The target was the HP0268 domain-containing protein from an unclassified Helicobacter: MELKLAKKELEDEQQTISLKEIQNQVETNGSATFYLDNDNPIKDIQKMRATLDKNLKSVHLNELRYGIDKNSFLYELHIINY

The starting antibody Fv, numbered sequentially along each chain, was: VH: QVQLVQSGAEVKKPGSSVKVSCKASGGTYSNYIISWVRQAPGQGLEWMGWILLVFQIKNYAQKFQGRVIITADESSNTAYMELNSLKSEDTAVYYCAKDPEYRTPSGYYDSGEDSLIWGQGTMVTVSS VL: DIVLTQTPLSLPVSLGDQASISCRSSQSHEDDDSHLNFHWYLQKPGQSPKLLIYKVSNRFSGVPDRFSGSGSGTDFTLKISRVEAEDLGVYFCSQIFSQNRYTFGAGTKLELK

The two are predicted to dock like this:
């Protein structure tokens, strides 16, 4: 499963991260924060959350909003492996 | 309560650049959205752009696109506005302001008071 | 782009007068809740702008009840029922629109005759 990373500017190249890579970074570093694009399909977000909840013990997924439009947000993913 | 402290007044020549700093204190800095607004002498307020301090997503007003660079240093809780290719009409007081926090898809603001919290302003004078 | 047109640009008054300031938005009323993102500020000489009225009609903390805001669609009004000396200054309307972009009116200077 590949997830779209948030862009800092509209013209930035779209980058992705695999769910496996997310798990790897958290295991290596003990904790990590990821910012995912709002354009990820909701089903992929739900599947990602379900998989992380099974394998990692402290997983927080939030919408970080920066404007009044429905799509002026990104997914903020805080993970701690304790 | 959040407080914003800006760098001091500057005098610049046409064609040069200016970089104004805005240090935030007294709040959760990683969730701040900082806007930049200028006011020419005797004129109205003109929005220039904003930056989200965490992750540094930014947006510029169309008028300033290509001339303004807004950045942040999260470790020092400081935002910066750089304006390039200065002209005499860029003479103004430059304000930073903290935007209301956006919490839900419905667009409700934090605090319930829906206000910009303003810095003290930085006078930039562009003269030959 | 959204333009806010304030009228009048200068409003001479005597203390105790009623004052009324209009702000018209160029934005279509087809935006959901666009009127809810409409605010009024007062700027006194040498000061930063201060919030007076947020979301069309809500007085900010400490703002006297002689200030009232109203409006809908594209037309908004700030009224002062009885002008006091501390009310003198420049009044700005503002509106927030898509992608958290701001616009401000040109300002209305409330001044003594």

Every structure and outcome here came from comparing computed models, and none was measured.

Trial 1 made two heavy-chain swaps, H:F55A and H:Y109N (H: and L: mark the binder's heavy and light chains, and target residues have no prefix). H:F55 had rested against A6, K8, Y35 and L74, and H:Y109 against I68. The pair made predicted binding stronger and became the baseline.

The binder shifted. H:A55 kept Y35 and formed a backbone hydrogen bond with K8, while H:N109 had no lasting partner. L:Q99 gained hydrogen bonds to Y66 and S72, and L:N100 met Y66 as H:I57 left it. Removing bulk may have let the loops settle differently, though neither swap could be credited alone.

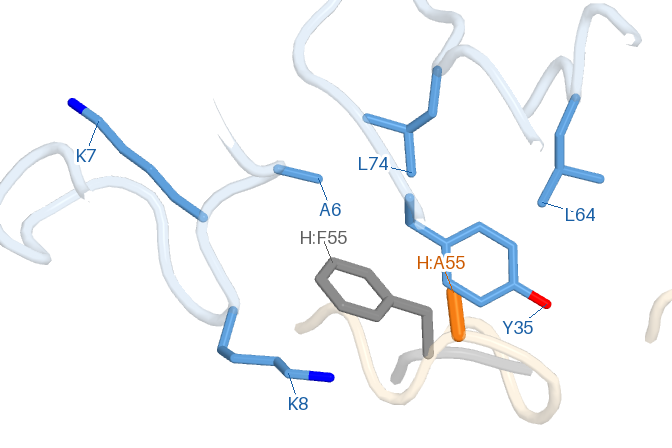
H:F55A near K8, Y35 and L74, with the old side chain in gray, the new one in orange and target residues in blue. Dashes in these pictures mark polar contacts in a single prediction; only those that persist from model to model count as bonds in the text.

Trial 2 combined H:L52G, H:N59Y and L:D32N. H:L52 had contacted L64, H:N59 had grazed L10, and L:D32 had no regular partner. Applied to the baseline, the set strongly disfavored modelled binding. None of the new residues held the target, and L:Q99 lost its bonds to Y66 and S72. Losing leucine's nonpolar contact was one plausible cause.

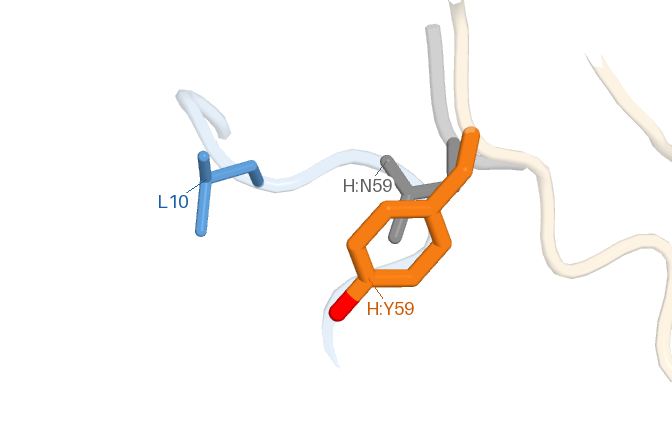
H:N59Y beside target residue L10.

Trial 3 tested H:I57L, in CDR-H2, where isoleucine had touched K8 and L74. With this swap, the binder ended up binding better in the prediction, and the baseline was updated. Leucine contacted K8 and Y66, and H:V54 settled against Y35, although L:Q99 lost its bond to S72. Since the two side chains are isomers, the gain probably came from shape: branching farther from the backbone may have helped leucine reach Y66.

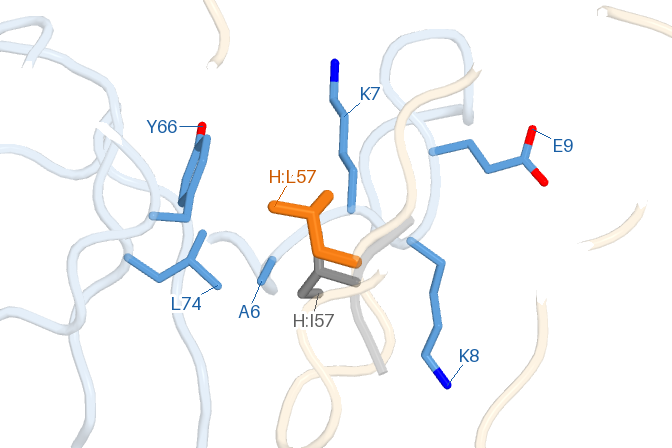
H:I57L among K8, E9, Y66 and L74.

Trial 4 introduced H:S30K at a CDR-H1 serine with no consistent target contact. The swap was predicted to be neutral for binding and was not kept. Lysine did form a salt bridge with E76. Such a pair must repay the cost of shedding water and restraining a flexible side chain, which may have cancelled its benefit.

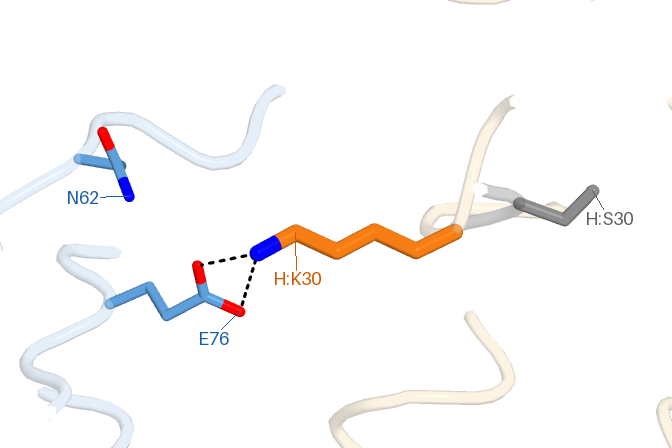
H:S30K with N62 and E76.

Trial 5 paired H:L52N with H:G107A. The leucine had leaned on L64, while the glycine had no stable contact. Together they made predicted binding much weaker. The binder could not be placed reliably, leaving no new contacts to interpret. A polar amide may have suited L64 poorly, but alanine could also have restricted the CDR-H3 backbone.

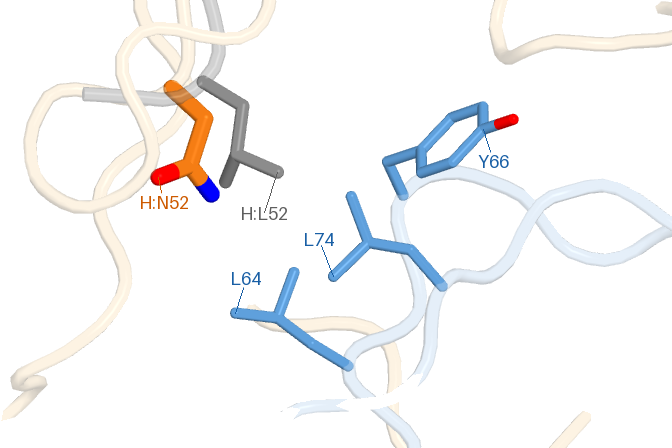
H:L52N with L64, Y66 and L74.

Trial 6 made H:L52P, H:T104S and H:Y108D. H:L52 had contacted L64, H:T104 had brushed R65, and H:Y108 had lain against I68. On the baseline, these swaps heavily disfavored computed binding, and again no dependable arrangement emerged. Proline might have distorted CDR-H2, and aspartate would be a poor partner for nonpolar I68, but their effects could not be separated.

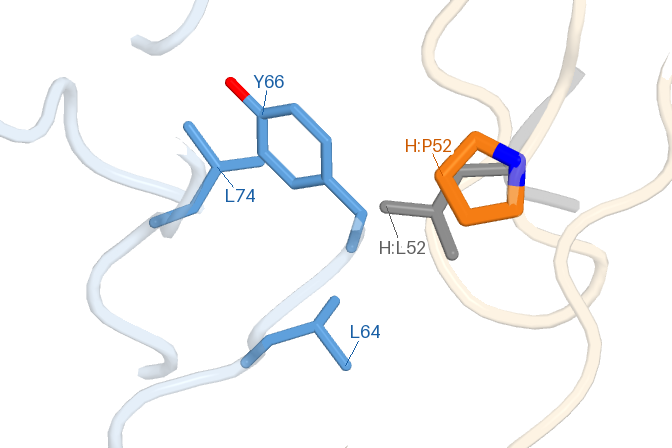
H:L52P with L64, Y66 and L74.

Trial 7 tested H:V54G, removing a side chain that had rested on Y35. The binder ended up with about the same predicted binding, and valine stayed. Glycine only skimmed Y35, suggesting that the valine contact contributed little overall.

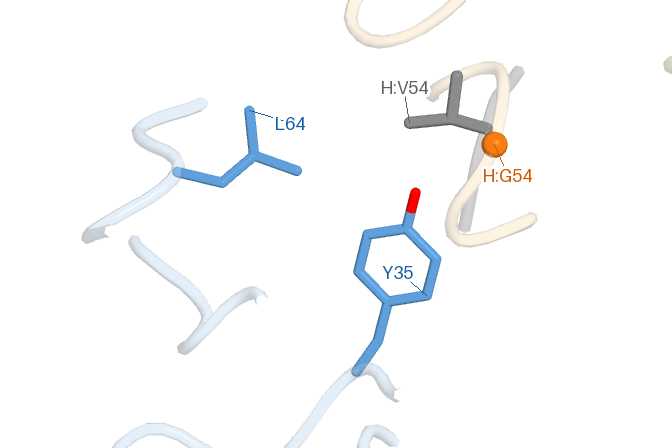
H:V54G near Y35 and L64.

Trial 8 combined H:A55Q, H:L57F and H:Y108D. The alanine had touched Y35, the leucine K8 and Y66, and the tyrosine I68. The combination was predicted to be detrimental to binding. H:Q55 retained Y35, and H:F57 added K7 to the leucine's partners, but H:D108 let go of I68. Trading that nonpolar contact for a charge may have hurt, as may the extra bulk in CDR-H2.

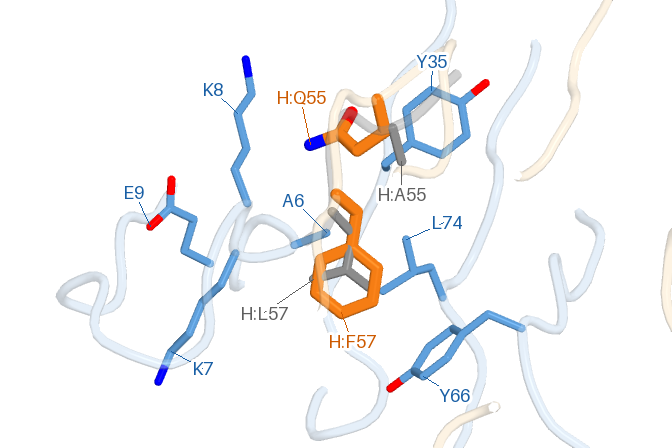
H:L57F and H:A55Q among K7, K8, Y35 and Y66.

Trial 9 made H:I33V, H:P105N and L:H29Y. H:I33 had sat against Y66, H:P105 had grazed E63, and L:H29 had no lasting partner. The swaps made modelled binding stronger, and all were carried into the baseline.

H:V33 kept Y66, H:N105 lightly touched R65 and K70, and L:Y29 remained unengaged. H:L52 now reached Y66, while L:N100 stopped packing against it. The smaller valine may have allowed a closer fit around Y66, although its contribution was not isolated.

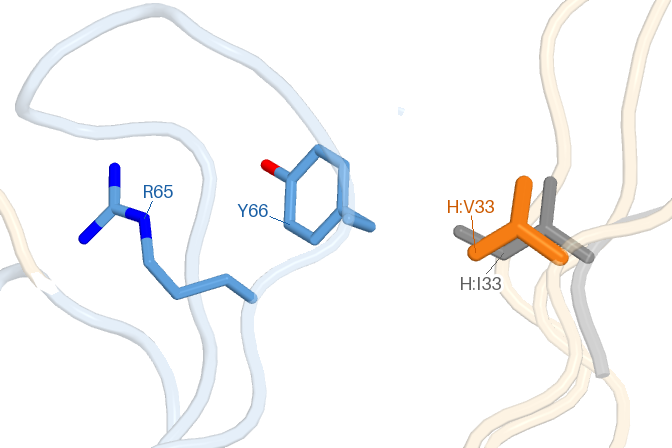
H:I33V beside R65 and Y66.

Trial 10 tested H:Y102V at a CDR-H3 tyrosine that had stretched along R65, Y66, G67 and I68. Applied to the new baseline, it strongly disfavored predicted binding. The binder shifted, with valine reaching only R65 and Y66, and H:Q56 meeting K8. A short side chain apparently could not replace the broad ring where the target's strand ran into a loop.

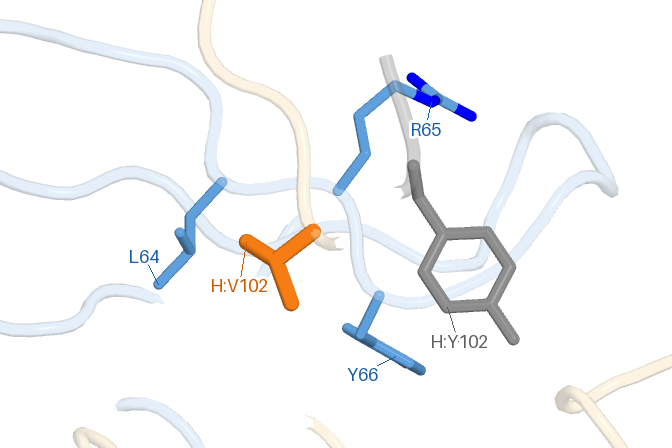
H:Y102V near L64, R65 and Y66, with the old binder overlaid on the new pose.

Trial 11 paired H:Y102I with L:D33Y, replacing that same tyrosine and an aspartate without a regular contact. The binder ended up binding far worse in the model. H:I102 touched R65, G67 and I68 but missed Y66. L:Y33 reached I68 and H:Q56 reached K8, while H:A55 lost its backbone bond to K8. The added contacts seemingly could not make up for these losses.

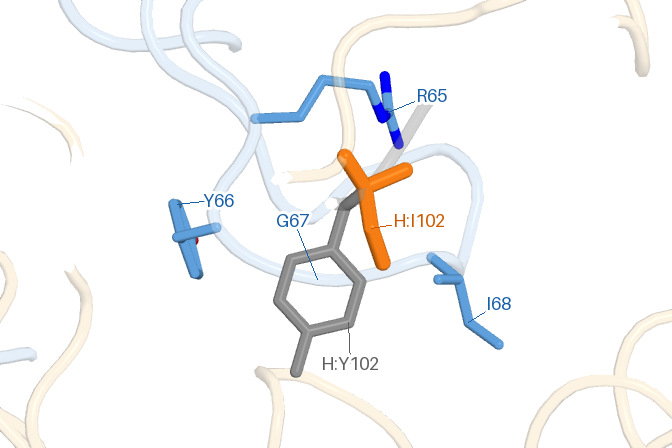
H:Y102I with R65, Y66, G67 and I68.

Trial 12 made H:Y102N, putting a small amide in place of the ring that spanned R65 to I68. This was predicted to be detrimental to binding. Asparagine made no persistent contact, though H:R103 picked up R65 and L:N100 picked up Y66. Those neighbors may have partly compensated for the missing ring.

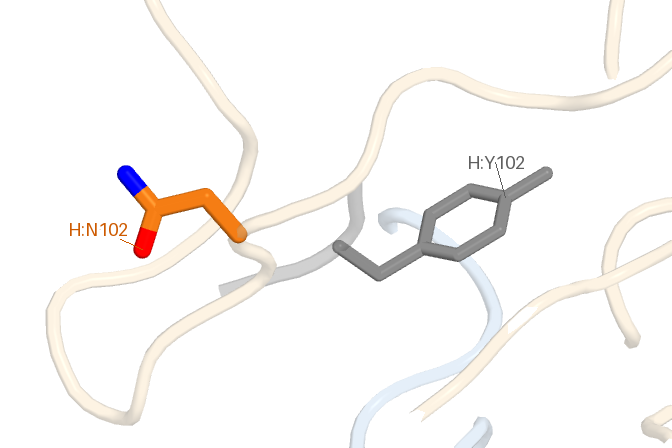
H:Y102N, with the old binder overlaid on the new pose.

Trial 13 tried H:Y102L against the same R65 to I68 stretch. It made computed binding weaker. Leucine held only R65 and G67.

Every replacement thus pointed to a preference for tyrosine here. Contacts alone did not explain the size of the losses, since asparagine touched least yet fared better than valine or isoleucine. Their branching next to the backbone may have added a penalty, though isoleucine was not tested alone.

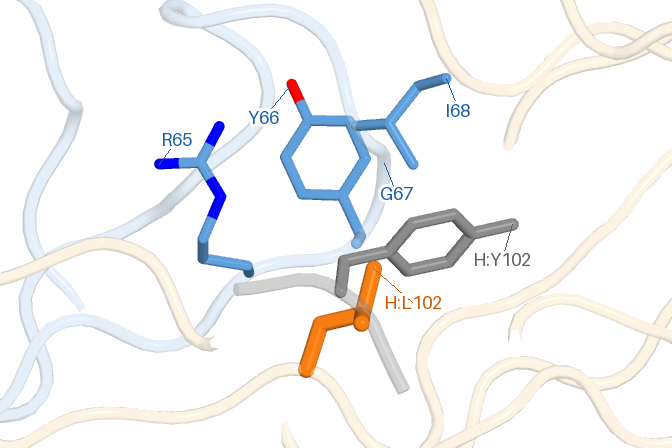
H:Y102L with R65, Y66, G67 and I68.

Trial 14 combined H:N31Y, L:I96V and L:Q99G. H:N31 had contacted L64, L:I96 had contacted I68, and L:Q99 had rested on L10 while making a backbone hydrogen bond to D69. Applied to the baseline, the set disfavored modelled binding. H:Y31 kept L64 and gained packing and a hydrogen bond with E76. However, L:V96 lost I68, and L:G99 merely brushed D69 and S72. The losses in CDR-L3 probably outweighed the heavy chain's gain.

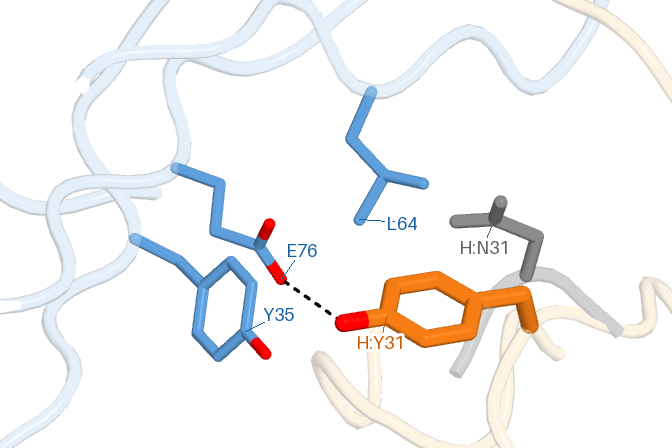
H:N31Y near Y35, L64 and E76.

Trial 15 paired H:L52M with L:Q99R. The leucine had bridged L64 and Y66, and the glutamine had engaged L10 and D69. The binder ended up with worse predicted binding. Arginine preserved the glutamine's contacts, whereas methionine kept only L64. H:N31 also lost L64 and H:V54 lost Y35, while L:N100 gained packing against Y66. This suggested a poorer fit around methionine, without excluding a cost from arginine.

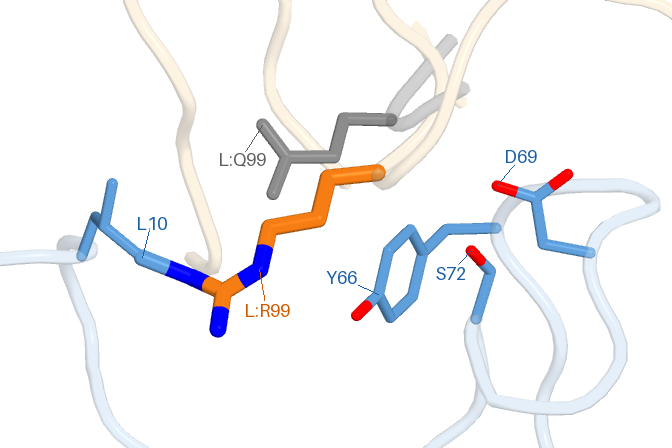
L:Q99R among L10, Y66, D69 and S72.

Trial 16 tested H:L57R, where leucine by then lay among K8, E9, L10, Y66 and L74. The swap was predicted to be neutral for binding, so leucine stayed. Arginine packed against Y66 and L74 and hydrogen-bonded to Y66 and the K7 backbone. H:Q56 gained K8, but H:A55 lost its bond to K8 and H:N59 lost L10. Arginine's hydrocarbon stem probably stood in for leucine, with the new bonds roughly balancing the losses.

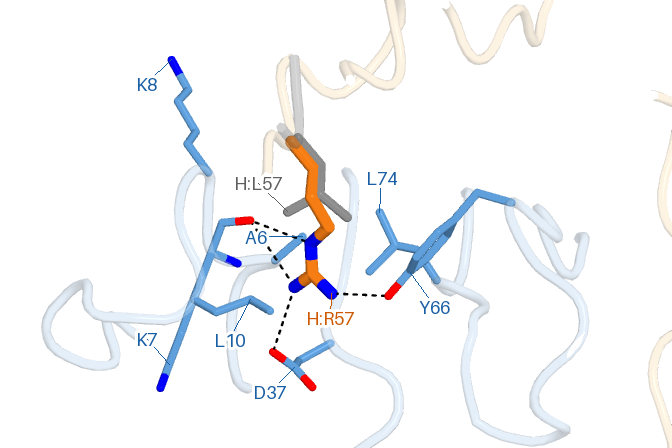
H:L57R among K7, K8, Y66 and L74.

Trial 17 made H:W50L, H:L57I and H:T104R. H:W50 had pressed against Y66, H:L57 had contacted K8 through L10 as well as Y66 and L74, and H:T104 had skimmed E63 and R65. The swaps made predicted binding much weaker. H:L50 lost its hold, H:I57 retained only L74, and H:N59 left L10. Salt bridges appeared from H:R104 to E76 and from H:K58 to E9, but they apparently could not replace the packing around Y66.

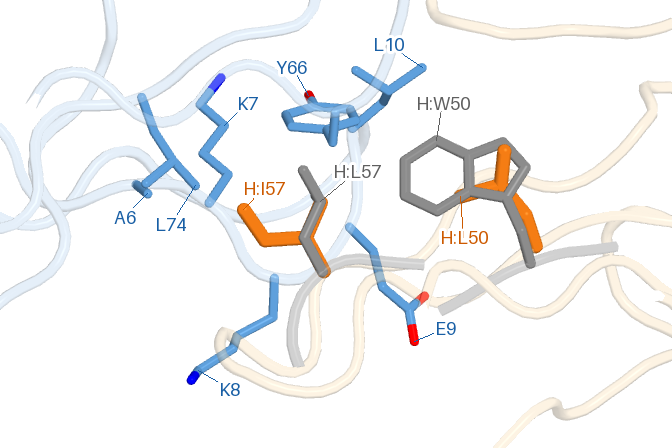
H:L57I and H:W50L with K8, E9, L10, Y66 and L74.

The best design overall was the baseline set in trial 9, carrying H:I33V, H:F55A, H:I57L, H:P105N, H:Y109N and L:H29Y. It was predicted to bind far better than the start, with moderate confidence in the modelled interface.

Its sequence was: VH: QVQLVQSGAEVKKPGSSVKVSCKASGGTYSNYVISWVRQAPGQGLEWMGWILLVAQLKNYAQKFQGRVIITADESSNTAYMELNSLKSEDTAVYYCAKDPEYRTNSGYNDSGEDSLIWGQGTMVTVSS VL: DIVLTQTPLSLPVSLGDQASISCRSSQSYEDDDSHLNFHWYLQKPGQSPKLLIYKVSNRFSGVPDRFSGSGSGTDFTLKISRVEAEDLGVYFCSQIFSQNRYTFGAGTKLELK

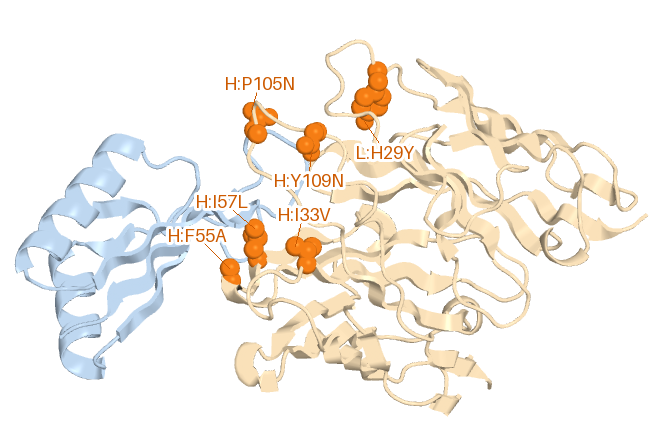
The whole final complex, with the target in pale blue, the binder in pale orange and side chains changed from the start as orange spheres.

Taken together, the predictions favored close aromatic and aliphatic packing along the target's L64 to I68 stretch, centered on Y66. The clearest preference was for tyrosine at H:102. H:W50, H:V33 and H:L52 also surrounded Y66, and every design that replaced the tryptophan or that leucine fared worse, though always with other swaps present. From the light chain, L:I96 covered I68, while L:Q99 and L:N100 made backbone-mediated hydrogen bonds with D69 and Y66.

Toward the K8 to L10 loop, the predictions favored leucine over isoleucine at H:57 and tolerated arginine. A small alanine at H:55 belonged to a favorable pair of swaps, and the side chain at H:54 appeared dispensable. New salt bridges or hydrogen bonds to E76 never accompanied a gain. The changes to avoid, by these predictions, were smaller nonaromatic residues at H:102 and combinations that gave up nonpolar contact with L64, Y66 or I68.